The chemical problem at this site on a CYTH domain-containing protein from Alphaproteobacteria is its mixed character. Arginines and lysines, which need water or a polar partner, lie among leucines, a proline and glycine-rich stretches of backbone. A binder has to cover the nonpolar surface without stranding the charges.

Target sequence: MRFEIERKFMVTDDRWREAATGARNLKDGLVGHFARGKVRVRRDEERAWLTVKGGRVDGGISRPEFEYEISPADAEAMLRNVCVGCLIEKTRYCVPHAGLIWEVDVFQGALAGIILAEVELTHEAQVFERPNWAGEEVTADLRFRQSTLLHLYGQSDRPVTLADVLALPRSDP

Starting minibinder, 74 residues: MSLEEIIEEVLEEYKKSDEAEYSHKEITDIQTKETDDKLLVMIVLGEDDGEFDDEILLTIKNGKLIKKSFFKGY

A model of the two together, with the target as the first chain:
């Protein structure tokens, strides 16, 4: 079984841009979600994937993840015809730091006010050096789930901002 | 109506709704935030996996529920 193990951070400082080494434009659609999983289609400029994701296991940050490459033509047809809700569009930058590759996502469209960083880990207890541009960790913050962000968008006529997210109830970090 | 009575009514409505279709999730947390003239109440419904927890956001003004929103977790 494959697991995704990642930590997520707010980004409110633009110094990461000088360290960025590449970028991809991603378009994601939700095909469906079920009691214990969701199915997503994603494409970039050249390739596309169908992904099945589960919830976090054992009270940790690991999630089951199964990803299959599909044709870009099929992905585009799925994005147009069989996804539910608003699509997610973002530019993902590759940002090396201290032996790890960070991904800085600059969201577009519905979520255009949001920038988040992620780092993939090989195990949950991995110690890593945080870059000076990374803000507060939001790995376990439900307000920063993509589903929550899209619900916020559905309640307004304008892109979701960081202020909109932070206005949701959370007593402390 | 008290906050507790408001929450109870909203939960009864949730349990009968399509949002609860595949599960009868239970409250695991209630979070509040006061703004200028409103009380925001987030009810978290789930079993600690977080990702698939449902949330119900209540907006209360002058002791009255003026808005509710369902945040399906996925």
């Amino acid at each position: 079984m494959r697991f995704e193990i990642e930590r997520k951070f707010m980004v409110t400082d633009d110094r990461w841009r000088e360290a960025a080494t590449g970028a991809r434009n991603l378009k994601d659609g939700l095909v469906g979600h079920f009691a214990r999983g969701k199915v997503r289609v994603r494409r970039d400029e050249e390739r596309a994937w169908l992904t099945v994701k589960g919830g976090r296991v054992d009270g940790g940050i690991s999630r089951p993840e199964f990803e299959y490459e599909i044709s870009p033509a099929d992905a585009e047809a799925m994005l147009r015809n069989v996804c539910v809700g608003c699509l997610i569009e973002k530019t993902r930058y590759c940002v090396p730091h201290a032996g790890l590759i960070w991904e800085v996502d600059v969201f577009q469209g519905a979520l255009a006010g949001i920038i988040l960083a992620e780092v993939e880990l090989t195990h949950e207890a991995q110690v890593f050096e945080r870059p000076n541009w990374a803000g507060e960790e939001v790995t376990a913050d439900l307000r920063f789930r993509q589903s929550t962000l899209l619900h916020l968008y559905g309640q307004s006529d304008r892109p979701v901002t960081l202020a909109d997210v932070l206005a949701l109830p959370r007593s402390d970090p | 109506m008290s906050l507790e009575e408001i929450i109870e009514e909203v939960l009864e409505e949730y349990k009968k709704s399509d949002e609860a279709e595949y599960s009868h999730k239970e409250i695991t947390d209630i979070q509040t935030k006061e703004t200028d003239d409103k009380l925001l109440v987030m009810i978290v419904l789930g079993e600690d996996d977080g990702e698939f927890d449902d949330e119900i956001l209540l907006t209360i003004k002058n002791g009255k529920l003026i808005k509710k929103s369902f945040f399906k977790g996925y």

All structures and outcomes here are computed rather than measured, and real binding may differ.

The starting binder presents four strands and their loops. Its first three strands reach target Pro169, an acidic loop meets target Lys38, Arg63 and Arg145, and the fourth strand lies against the target helix bearing Thr148 and His151.

## Trial 1: Three carboxylates

With Asp29Lys/Glu51Asp/Glu55Asn, predicted binding goes up. In the binder's loop, Glu51 forms salt bridges with target Lys38 and Arg63. The shorter Asp51 instead lies against target Gly55 and Arg56, pairing with that arginine's charge and hydrogen bonding to its backbone.

On the third strand, Asn55 replaces a salt bridge to target Arg145 with a hydrogen bond, while binder Asp53 takes over the ion pair. Lys29, on the first strand, only grazes the target. The rearranged polar network plausibly explains the gain, but no single edit can be credited. All three enter the running best.

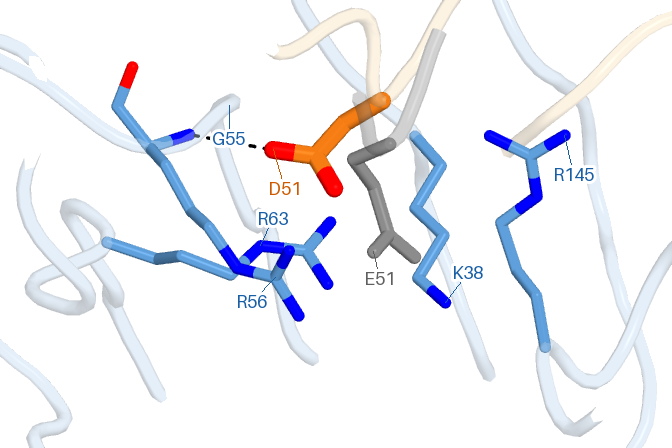
Glu51Asp, with the old side chain gray, the new one orange, and target Lys38, Gly55, Arg56, Arg63 and Arg145 blue. These views use one predicted model apiece and draw its polar contacts as dashes; the text goes by what most predictions agree on, which may be fewer bonds.

## Trial 2: Methionine on the first strand

The predicted affinity conferred by Gln31Met exceeds that of the running best. The glutamine rests against target Ser171 alone, whereas methionine extends along Pro169, Arg170 and Ser171. A flexible nonpolar chain probably suits the proline ring and the arginine's aliphatic stem better than an amide does. Met31 is carried forward.

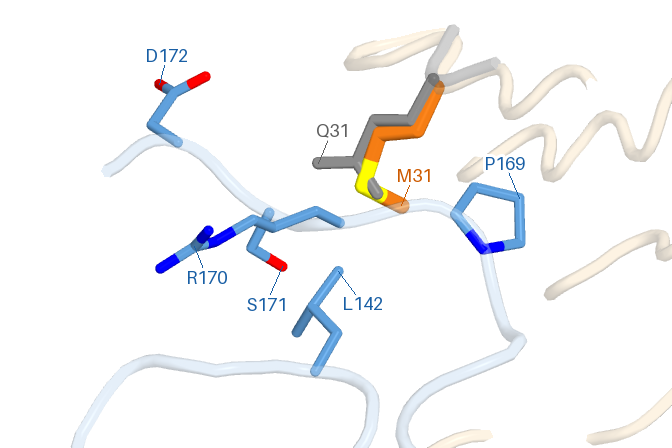
Gln31Met beside target Pro169, Arg170 and Ser171.

## Trial 3: Valine on the fourth strand

The effect of Phe71Val is a large reduction in modelled target engagement. The binder's ring lies against target Thr148 and His151; valine keeps His151 but exchanges Thr148 for Ser147. Elsewhere, binder Asp51 loses target Gly55 and its hydrogen bond to the Arg56 backbone. A small branched side chain seems unable to replace a broad ring against this helix, so Phe71 stays.

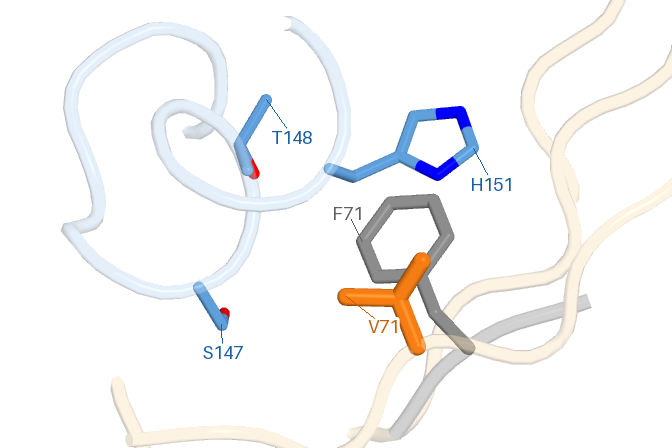
Phe71Val with target Ser147, Thr148 and His151.

## Trial 4: Proline on the second strand

Grafting Leu40Pro onto the running best leaves its predicted grip about the same. Either side chain contacts target Pro169, suggesting that this contact does not specifically require leucine. Proline usually sits poorly in a strand because it lacks a backbone NH, but no clear penalty appears here. Leu40 is retained.

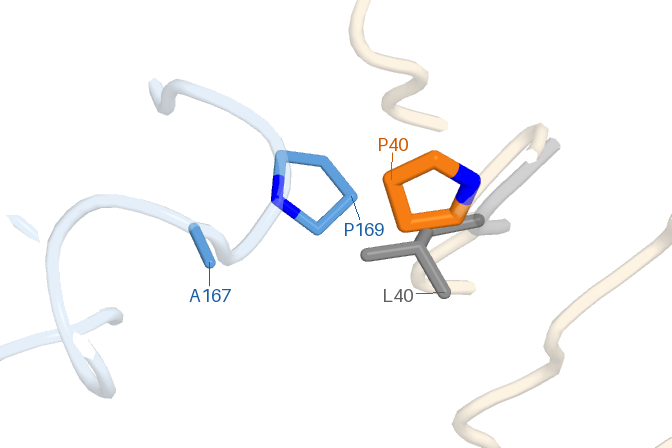
Leu40Pro near target Ala167 and Pro169.

## Trial 5: Leucine on the fourth strand

Predicted affinity for the Phe71Leu variant falls sharply. Leucine reaches the same target residues as the ring, Thr148 and His151, so the identity of its partners does not explain the drop. Binder Asp51 again loses contacts with target Gly55 and Arg56. Taken with valine, this suggests that hydrophobicity is insufficient and that the ring's size or flat face matters, perhaps in seating the whole binder. Phe71 stays.

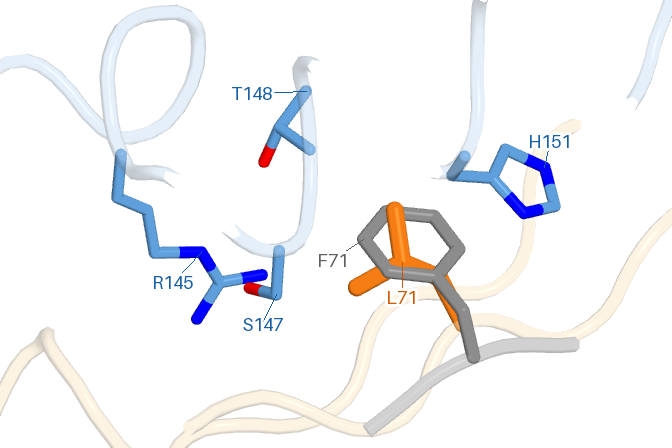
Phe71Leu with target Arg145, Ser147, Thr148 and His151.

## Trial 6: Removing a methyl group

With Thr32Ser, computed binding stays roughly put. Both residues at this first-strand position merely brush target Pro169, so the methyl group apparently does little at the interface. The edit is not kept.

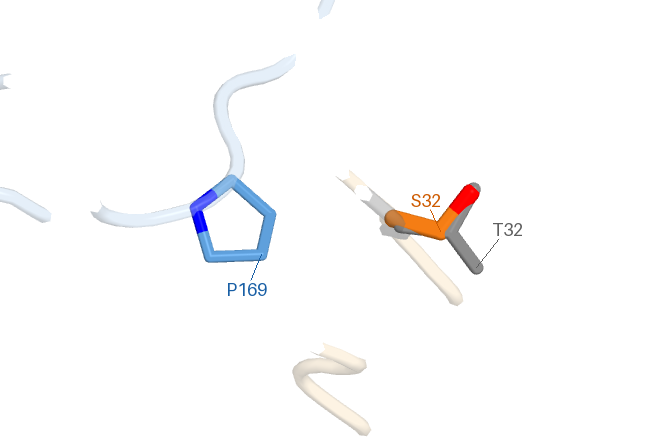
Thr32Ser near target Pro169.

## Trial 7: Tryptophan on the second strand

The affinity expected from Met42Trp exceeds that of the running best. Methionine at this stage only skims target Thr148 and Pro169. Tryptophan settles against both and also reaches target Leu142, Arg143 and Leu168. The broad indole likely fills underused space between the target's helical surface and its C-terminal loop. Trp42 joins the running best.

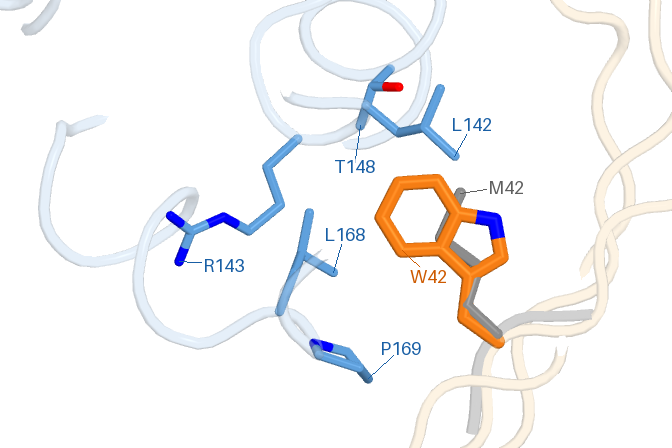
Met42Trp among target Leu142, Arg143, Thr148, Leu168 and Pro169.

## Trial 8: Two strands and a loop

Leu40Ala/Phe52Met/Lys67Asp gives modelled engagement comparable to the running best. Binder Ala40 still meets target Pro169. In the binder's loop, Met52 keeps target Ala35, Arg36 and Gly37 but gives up the ring's contacts with Lys38, Gly54 and Gly55. On the fourth strand, Asp67 loses a glancing contact with target Gln155.

Binder Tyr74 also loses its backbone hydrogen bond to target Lys38. These contacts may be dispensable, although opposing effects could cancel within the combination. None of the edits is kept.

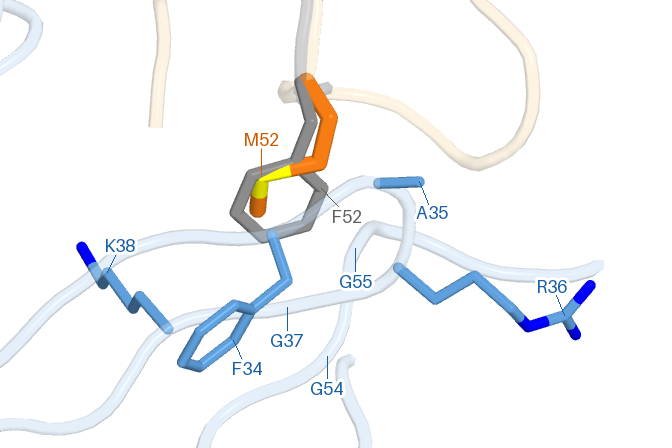
Phe52Met with target Ala35, Arg36, Gly37, Lys38, Gly54 and Gly55.

## Trial 9: Relocating an aromatic ring

Introducing Trp42Met/Asp51Glu/Asn55Phe loosens the running best's predicted grip. Binder Met42 keeps target Leu142 and Pro169 but loses Arg143, Thr148 and Leu168. Binder Glu51 leaves target Arg56 and returns to Lys38 and Arg63.

The new Phe55 lies against target Leu142 and Thr148, but the hydrogen bond to Arg145 goes, as does that arginine's salt bridge with binder Asp53. The added ring apparently cannot offset the lost packing and polar contacts, though the cost cannot be assigned to one edit. The running best stands.

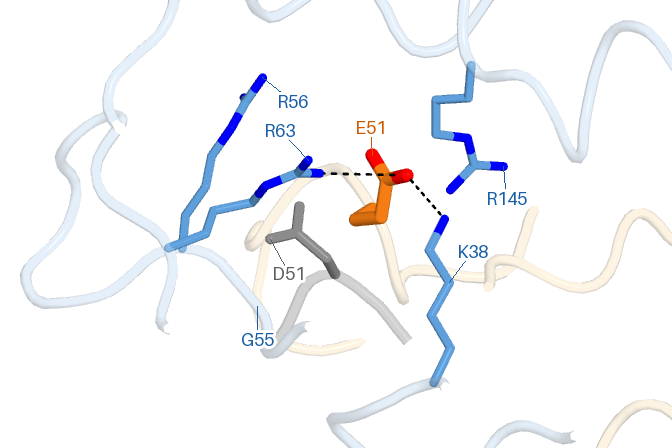
Asp51Glu among target Lys38, Gly55, Arg56, Arg63 and Arg145.

## Trial 10: The binder's C terminus

Predicted affinity for the Tyr74Gln variant goes down. Tyrosine nestles against target Leu30, His33, Lys38 and Ser147, while glutamine keeps only the packing with Leu30 and Ser147. Backbone hydrogen bonds to target Lys38 and Ser147 survive, and another forms to Arg40, so the ring's surface seems worth more than the extra bond. Binder Asp51 also loses its hold on target Gly55 and the Arg56 backbone, which may contribute. Tyr74 stays.

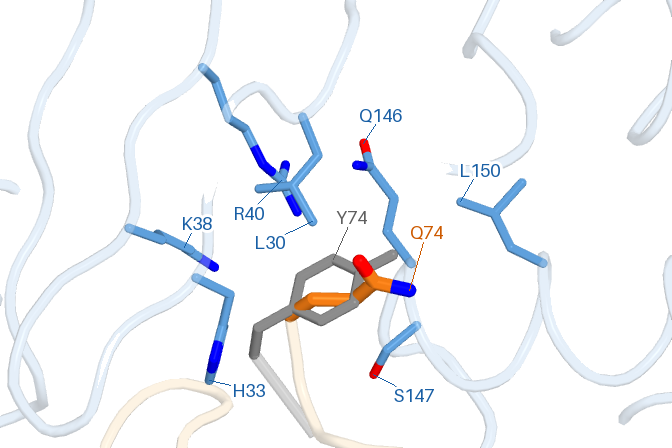
Tyr74Gln with target Leu30, His33, Lys38, Arg40 and Ser147.

## Trial 11: A leucine isomer

With Leu40Ile, predicted binding holds about level. Isoleucine touches target Pro169 just as leucine, proline and alanine do, consistent with a second-strand position that cares little about shape. Leu40 remains.

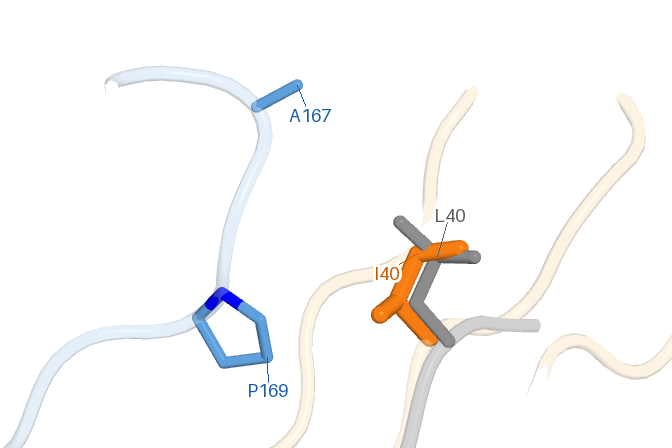
Leu40Ile near target Ala167 and Pro169.

## Trial 12: A hydroxyl on the loop's ring

The computed affinity conferred by Phe52Tyr roughly equals that of the running best. Tyrosine preserves the ring's packing and adds hydrogen bonds to target Arg63 and the backbone of Lys53 and Gly54. These may only repay the cost of taking the polar groups out of water. Phe52 is retained.

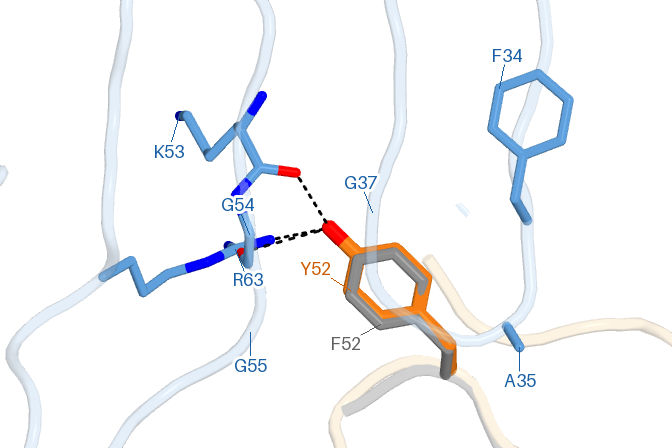
Phe52Tyr with target Ala35, Gly37, Lys53, Gly54, Gly55 and Arg63.

## Trial 13: Threonine in the acidic loop

Asp49Thr has little effect on predicted engagement. The binder's aspartate makes only marginal contact with target Arg56, and threonine rests against target Gly59 instead. This looks like an exchange of peripheral contacts, and it is not adopted.

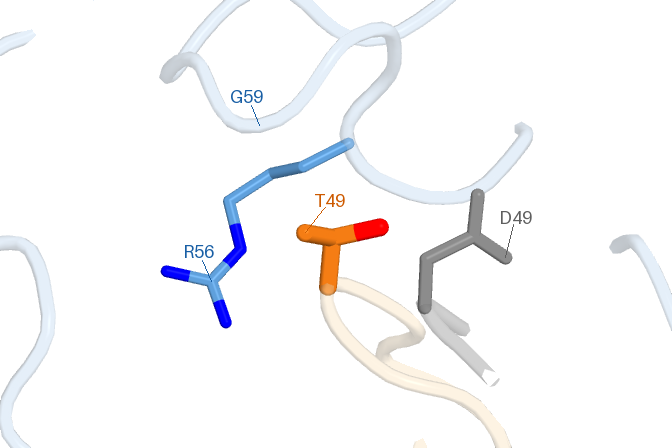
Asp49Thr near target Arg56 and Gly59.

## Trial 14: A charge reversal

Grafting Glu21Arg onto the running best leaves its modelled grip essentially unchanged. Neither side chain in this binder loop makes a lasting contact with the target, which probably explains the indifference to charge. Glu21 stays.

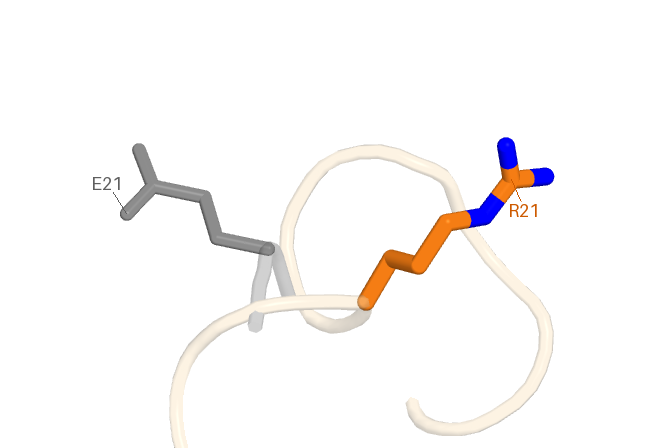
Glu21Arg, with no target residue close enough to be drawn.

## Trial 15: Methyl for hydroxyl

Predicted affinity for the Thr35Val variant stays about the same. This first-strand threonine has no persistent target partner, and valine only grazes target Ala167, presumably burying too little surface to matter. The edit is left out.

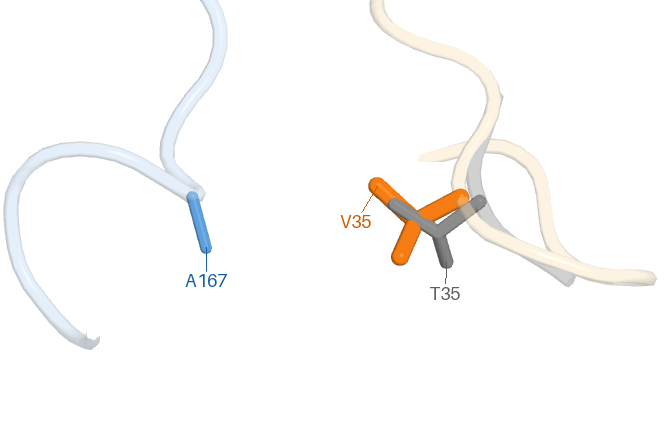
Thr35Val near target Ala167.

## What this target wants

The overall best is the design from trial 7, carrying Asp29Lys/Gln31Met/Met42Trp/Glu51Asp/Glu55Asn. Its predicted binding is far better than that of the start, and its interface is modelled with confidence.

Final sequence: MSLEEIIEEVLEEYKKSDEAEYSHKEITKIMTKETDDKLLVWIVLGEDDGDFDDNILLTIKNGKLIKKSFFKGY

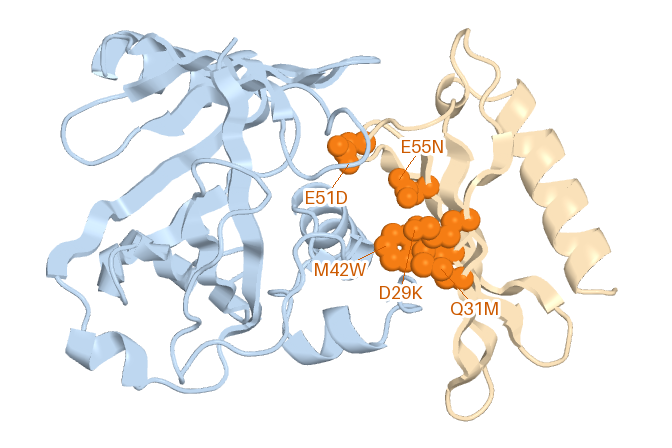
The final complex, with the target pale blue, the binder pale orange, and side chains that differ from the start as orange spheres.

The predictions favor broad aromatic side chains at three binder positions: Trp42 between target Leu142 and Pro169, Phe71 against target Thr148 and His151, and Tyr74 beside target Leu30 and His33. They also favor a flexible nonpolar side chain, Met31, along target Pro169 to Ser171.

For the target's charges, the favored arrangement puts binder Asp51 against Arg56, and binder Asp53 and Asn55 against Arg145. Support for this network is less direct, since it comes from combined edits, although every variant with weaker predicted binding loses the hydrogen bond from position 51 to the Arg56 backbone.

Binder position 40 accepts varied nonpolar shapes, position 52 accepts tyrosine, and the edits tried at peripheral positions 21, 32, 35 and 49 matter little. The predictions argue against trading Tyr74's ring for an amide, against counting on extra hydrogen bonds alone, and most strongly against replacing Phe71 with a smaller aliphatic side chain.